Q: What surface does this minibinder cover?

A: It lies across a helix, the neighbouring strands and a loop of an Actinomycetes protein from the polyketide cyclase / dehydrase and lipid transport family. The helix mixes positively charged and hydrophobic side chains.

Q: The target sequence is: MSSIQVADQTFIAAPPQQVAAAIAPPARWRRWWPDLTLAVREDRAEKGIRWTVAGPLTGTMEVWLEPVLDGAIVHYFLHAEPARSEGTPDLAALNRRRRVEGKVMSFEVKKELEAGRAAGEPPS

The 74-residue binder starts as: QKLPEGLLRVYVDKLNYGEDEPETYRLIVEVQSNDPEEADDISQEVEKFFKERASLFPNVIFSISAAPYEPEEQ

The two are predicted to dock like this:
């Protein structure tokens, strides 16, 4: 059991393939998680991405895309330990902060894909 | 002018894993908020509410989601 345990969910009314394309660019990861060093552990295509995490946290991060209804649930997971130099951090606050960061990512993707769907219906 | 926040939307999806499996339903509870911190706080409360009552809905999987929305201009 990790000191940092994030599990967050966001429903996006878009096919899992479109969600996967939206999260694929590494430049977006650097913007969403600017203090984390991320290395791809497994690229699962339309099922998502698994990373190893380094920097202020050491552990694993995942986006899992579950097909649900006419869209997908974006599952965001982070399981990590604070770096040894952090002393005794407020773990509840740190967990909340990282959970909110995941939600910022999923809100951005949801706004992008659902607004684009409305603007470009039917699918091109 | 203020717009409603915390509006909940609910979607139901029937899950069928096979003929011998009990029927299972996914209830997606969507919290509408444009502030990710507020959305997280509300989502945690909603998740707690359903977890405390999970035994009342043995064949239901609860998925607590949050969504931004476009408020009307004042």
């Amino acid at each position: 059991m990790s000191s940092i345990q994030v599990a967050d969910q966001t429903f996006i009314a878009a096919p899992p393939q479109q969600v996967a394309a939206a999260i694929a660019p590494p430049a977006r990861w650097r913007r969403w998680w600017p203090d984390l060093t991320l290395a791809v552990r497994e690229d699962r295509a339309e099922k998502g991405i698994r990373w190893t995490v380094a920097g202020p946290l050491t552990g694993t991060m995942e986006v899992w895309l579950e097909p649900v209804l006419d869209g997908a649930i974006v599952h965001y997971f982070l399981h990590a330990e604070p770096a040894r130099s952090e002393g005794t951090p407020d773990l509840a606050a740190l967990n909340r902060r990282r959970r909110v960061e995941g939600k910022v990512m999923s809100f951005e993707v949801k706004k992008e894909l659902e607004a684009g769907r409305a603007a470009g219906e039917p699918p091109s | 002018q203020k717009l409603p926040e915390g509006l909940l939307r609910v979607y139901v999806d029937k899950l069928n894993y096979g003929e011998d499996e009990p029927e299972t339903y996914r209830l997606i509870v969507e919290v509408q908020s444009n502030d990710p911190e507020e959305a997280d706080d509300i989502s945690q409360e909603v998740e707690k509410f359903f977890k405390e009552r999970a035994s009342l809905f043995p064949n239901v999987i609860f998925s607590i989601s949050a969504a931004p929305y476009e408020p009307e201009e004042q």

How much is known about their binding?

A: Every structure and outcome here is computed, with no measured affinity behind it. Each design edits the parent sequence, meaning the best binder so far.

Q: What does I64->V do, in the binder's third strand?

A: Predicted affinity is about the same, so the parent sequence stays. Isoleucine and valine both only graze target Q9, which suggests the lost methyl group matters little. Binder A39 also picks up a contact with target K103.

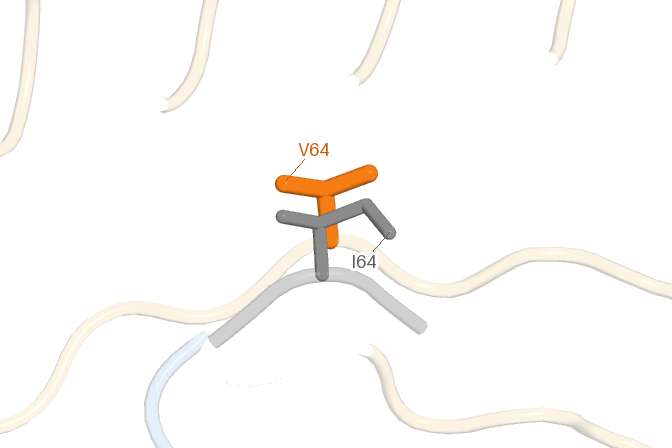
I64->V, with the old side chain gray and the new one orange; target residues, blue in these close-ups, are too distant to be drawn here. The close-ups each come from a single predicted structure, whose polar contacts are dashed; the text goes by what most predictions agree on, which may be fewer bonds.

Q: And S65->V, next door?

A: The model sees no clear change, and the edit is not kept. Serine rests against target T10 and hydrogen bonds to the backbone of F11. Valine trades that bond for packing against target Q9, T10, F11 and I73. Meanwhile binder R26 and I28 lose touch with target I73 and F11, respectively, so gains and losses may cancel.

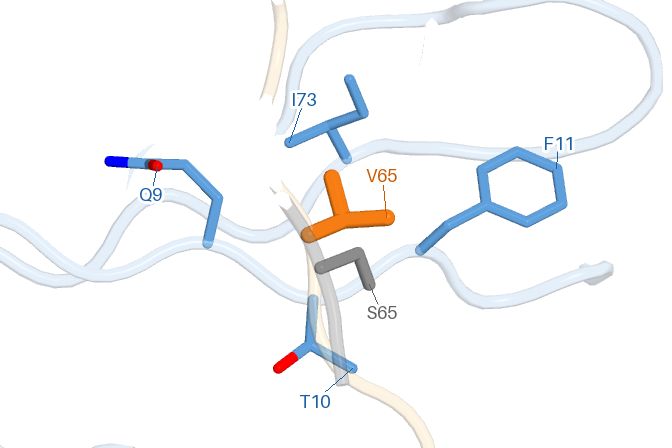
S65->V beside target Q9, T10, F11 and I73.

Q: What about P68->R, in the loop after that strand?

A: This design is about as likely to bind, by the model, and proline stays. Proline lies against target F107, K110 and K111, whereas arginine meets only F107. The contacts don't explain why that reduction carries no evident cost.

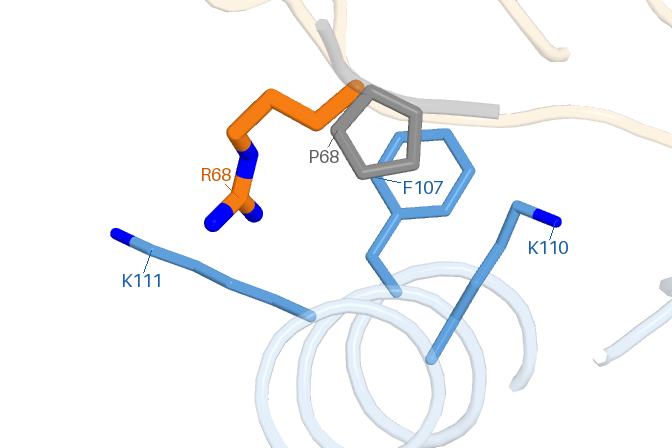
P68->R with target F107, K110 and K111.

Q: How does the loop edit S33->V fare?

A: The prediction holds level, and the parent sequence is unchanged. Either residue just brushes target F107, so valine probably buries little extra surface. Binder D40 moves away from target D8 and K103.

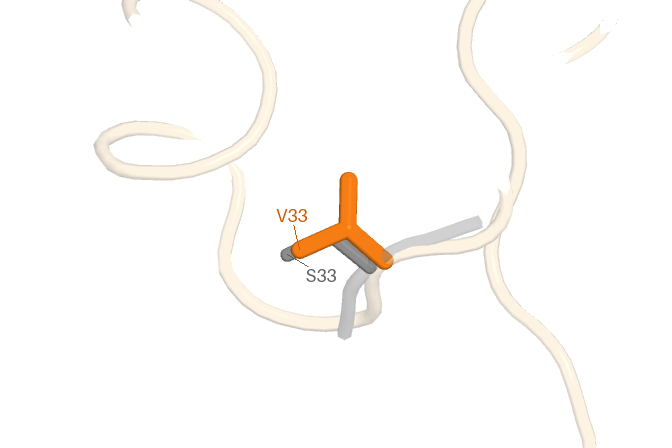
S33->V, with no target residue near enough to be drawn.

Q: Back on the third strand, what comes of S65->D?

A: A predicted loss, so it is dropped. Aspartate keeps the hydrogen bond to the backbone of target F11 and sits against T10 and F11. A carboxylate is costly to shield from water, which may make it a poor fit for this partly hydrophobic patch. Binder D40 also loses its packing with target K103.

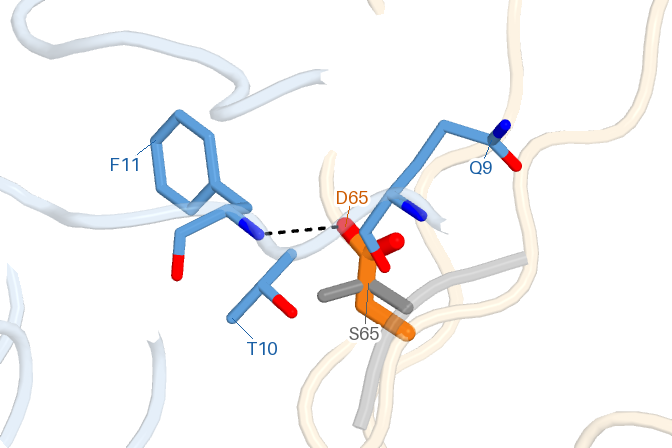
S65->D beside target Q9, T10 and F11.

Q: And Q44->E, in the binder's helix?

A: Predicted affinity hardly moves, and glutamine stays. Both side chains lie along target R99, and glutamate adds a salt bridge to it. Binder D40 gains another with target K103, while binder R26 leaves target V68. Exposed ion pairs often barely repay the water they displace, which may apply here.

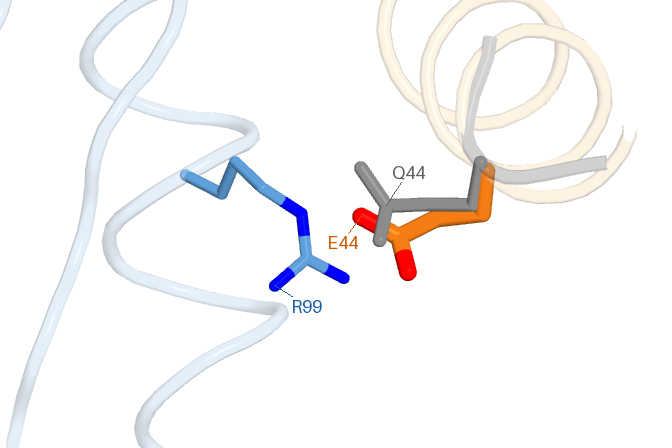
Q44->E next to target R99.

Q: What happens with Y11->M, in the first strand?

A: Predicted affinity is higher, and this design becomes the parent sequence. Tyrosine only skims target F11 and L69, but methionine settles against F11. Its flexible, nonpolar chain plausibly fits the ring better than a rigid tyrosine can. Elsewhere, binder D40 forms a salt bridge with target K103, binder S65 loosens from target T10, and binder R9 approaches the similarly charged target K110.

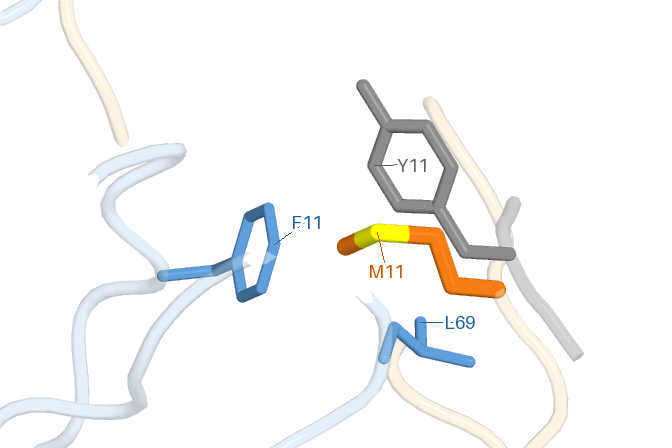
Y11->M with target F11 and L69.

Q: With methionine in place, what does the helix edit S43->Q do?

A: It brings neither a predicted gain nor a loss, and is left out. Serine scarcely reaches target K103, while glutamine hydrogen bonds to target D8 and K103. Binder D40 loses its salt bridge to that same lysine, so one polar interaction may simply replace another.

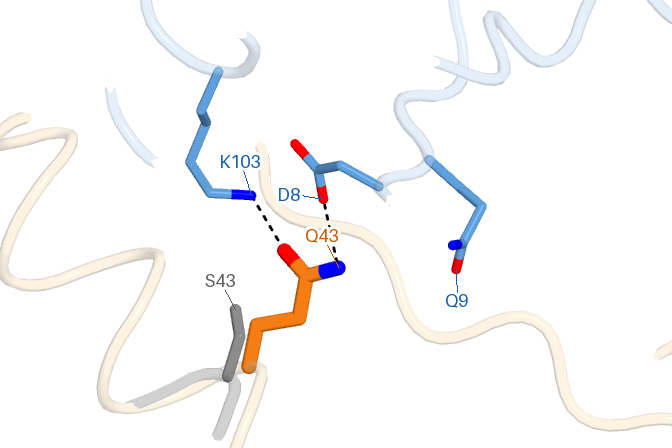
S43->Q among target D8, Q9 and K103.

Q: What about A39->F in the helix together with A66->I in the third strand?

A: The design is far less likely to bind, by the model, and neither edit is kept. In the parent sequence both alanines sit against target F107, with binder A66 also meeting target K103. The edited binder cannot be placed reliably on the target. Crowding is a reasonable guess, but this pair does not separate the two effects.

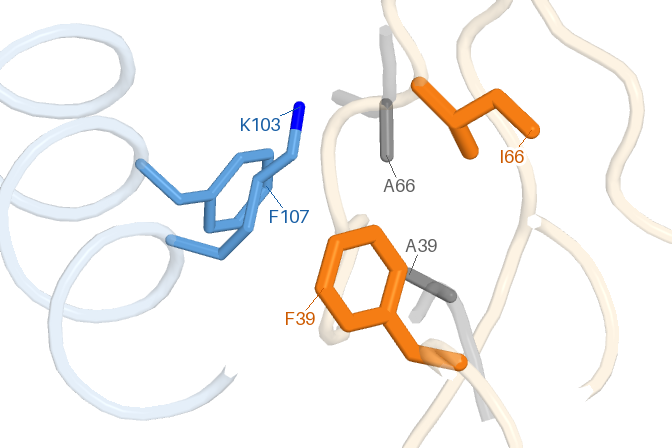
A39->F and A66->I with target K103 and F107.

Q: And A39->L alone?

A: That is a large predicted loss, so alanine stays. Again no dependable bound arrangement emerges. Since leucine is also hydrophobic and suits helices, size is the likely trouble: the space against target F107 seems to fit little more than a methyl group.

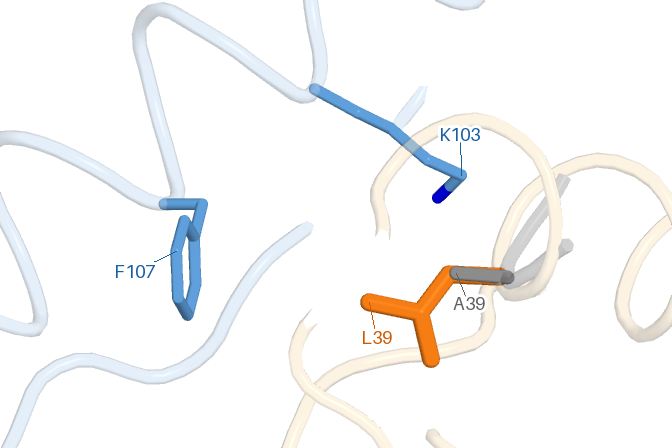
A39->L with target K103 and F107.

Q: How does P68->Y compare with the parent sequence?

A: Its predicted affinity is lower, and it is discarded. Tyrosine retains target F107 and K111 but gives up K110. Arginine lost that contact too, without penalty in the earlier parent sequence, so this alone is no explanation. The bulky ring may be harder for the loop to accommodate.

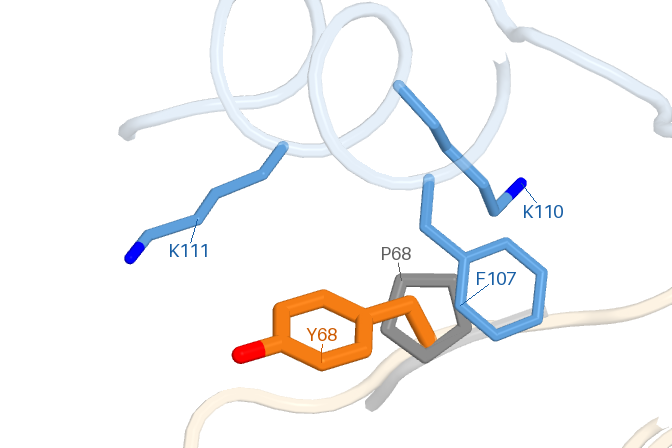
P68->Y beside target F107, K110 and K111.

Q: What does D41->Q do in the helix?

A: The model makes binding less likely, so aspartate remains. Its salt bridge with target R96 gives way to a glancing contact from neutral glutamine, and neighbouring binder D40 loses its hold on target K103. Negative charge here appears to help seat the binder against the target's basic helix.

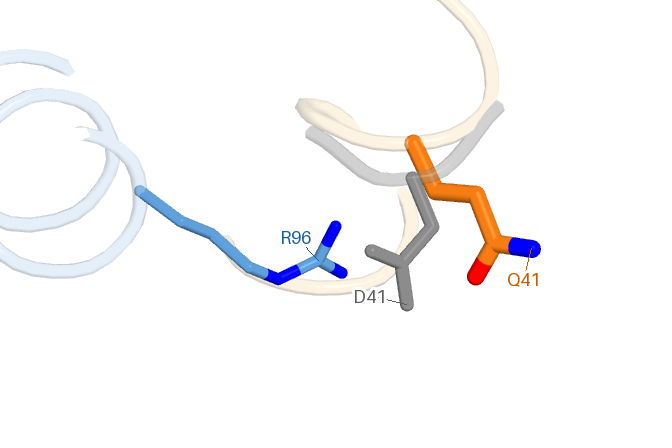
D41->Q next to target R96.

Q: And D41->N combined with V12->G, in the first strand?

A: Predicted affinity is far lower, and both edits are rejected. There is no trustworthy complex from which to read new contacts. Asparagine removes the charge that pairs with target R96. Binder V12 hardly meets target L69, but glycine there could weaken the strand and the fold. Neither edit can be assigned the loss alone.

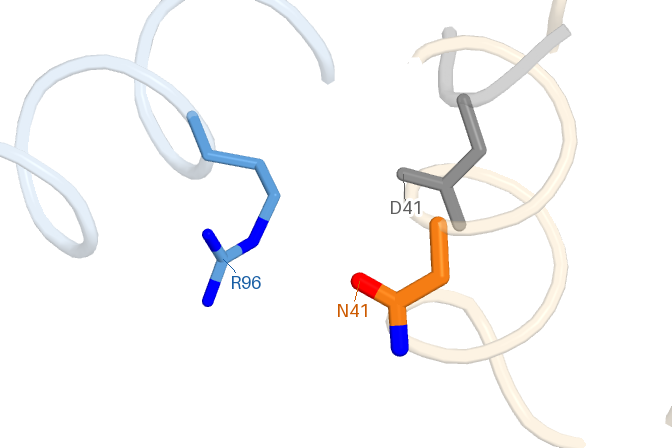
D41->N with target R96.

Q: What comes of Q44->K?

A: A predicted loss, leaving the parent sequence as it is. Lysine still lies along target R99, but now sets one positive charge beside another. Repulsion would fit with glutamine and glutamate both being tolerated here. Target K103 also loses its salt bridge with binder D40 and its packing with binder A66.

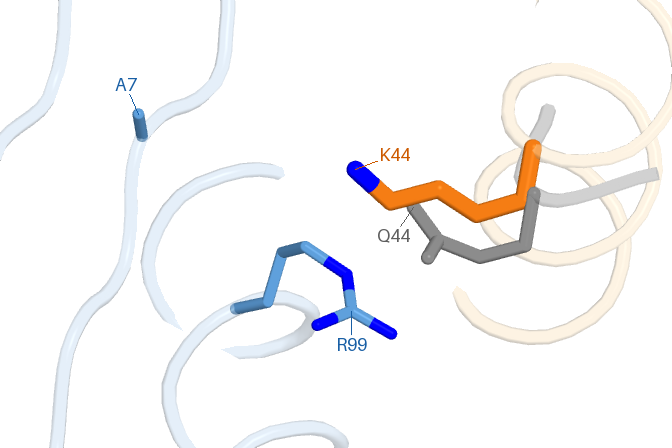
Q44->K with target A7 and R99.

Q: What does S65->V do now that the parent sequence carries M11?

A: It gives a predicted gain and is carried forward. In this background serine makes only faint contact with target Q9, T10 and F11. Valine, which suits strands, fits against target Q9, T10 and I73, and binder A39 gains target K103. Earlier, the same edit cost a hydrogen bond and neighbouring contacts. Here no such loss appears, which may explain the different outcome.

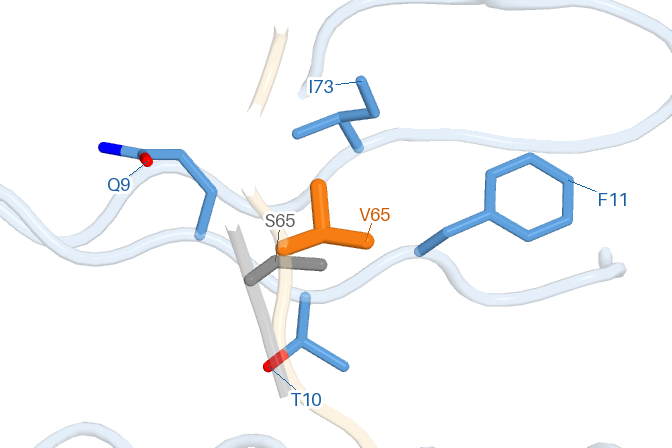
S65->V with target Q9, T10, F11 and I73.

Q: What about A67->G at the end of that strand, with E70->N in the following loop?

A: This design is more likely to bind, by the model, and both edits join the parent sequence. The contacts don't account for it. Alanine presses on target K110, whereas glycine only grazes K110 and F107, and binder position 70 has no consistent partner before or after. Backbone freedom or the altered charge might contribute, but neither edit can be credited separately.

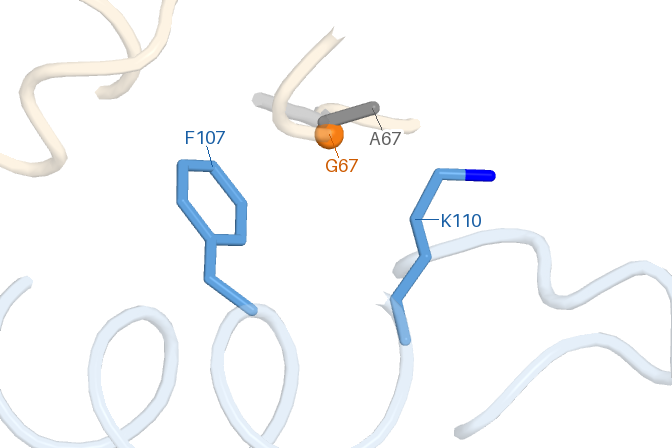
A67->G beside target F107 and K110.

Q: And E47->K, in the helix?

A: Predicted affinity is essentially unchanged, so glutamate stays. It has no lasting contact with the target, while lysine hydrogen bonds to target Q9 and the backbone of A7. Fixing a long, well-solvated side chain in place may cost about what those bonds return.

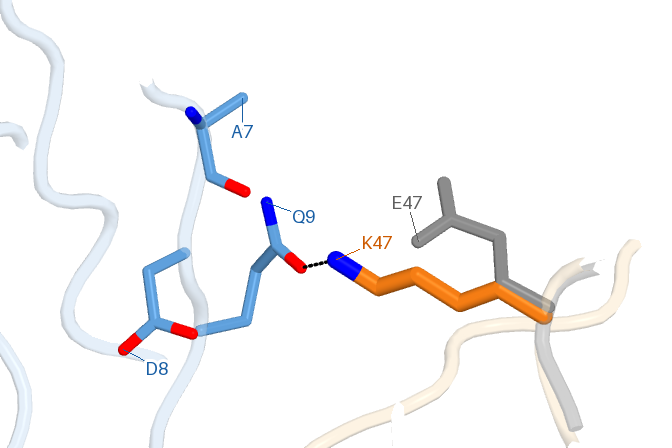
E47->K near target A7, D8 and Q9.

Q: Which design comes out best overall?

A: The one carrying Y11->M, S65->V, A67->G and E70->N. Its predicted affinity is far higher than the starting binder's, and its interface is modelled with confidence.

Its sequence is: QKLPEGLLRVMVDKLNYGEDEPETYRLIVEVQSNDPEEADDISQEVEKFFKERASLFPNVIFSIVAGPYNPEEQ

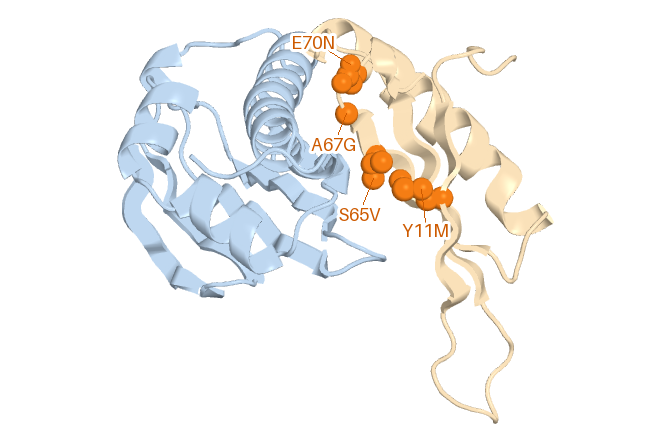
The whole final complex, with the target pale blue, the binder pale orange and side chains that differ from the start as orange spheres.

Q: So what does this target want from a binder?

A: The predictions favor an acidic helix facing the target's basic one. Binder E37 and D41 pair with target R96, and binder D40 with target R99 and K103, though only D41 among these is probed by edits. Binder position 44 accepts glutamine or glutamate. On the second strand, binder R26 and E30 add salt bridges to target E66 and K110.

They also favor moderate-sized nonpolar side chains against the target's strands and loop: binder M11 on target F11 and L69 and, with that methionine present, binder V65 on target Q9 and T10. Around target F107 they favor compact residues, namely binder P36, A39, A66 and P68. Binder G67 and N70 are supported only as a pair.

In the binder, the predictions argue against bulk at 39, tyrosine at 68, aspartate at 65, lysine at 44 and loss of the charge at 41. Extra polar contacts from 43, 44 or 47 bring no clear predicted gain.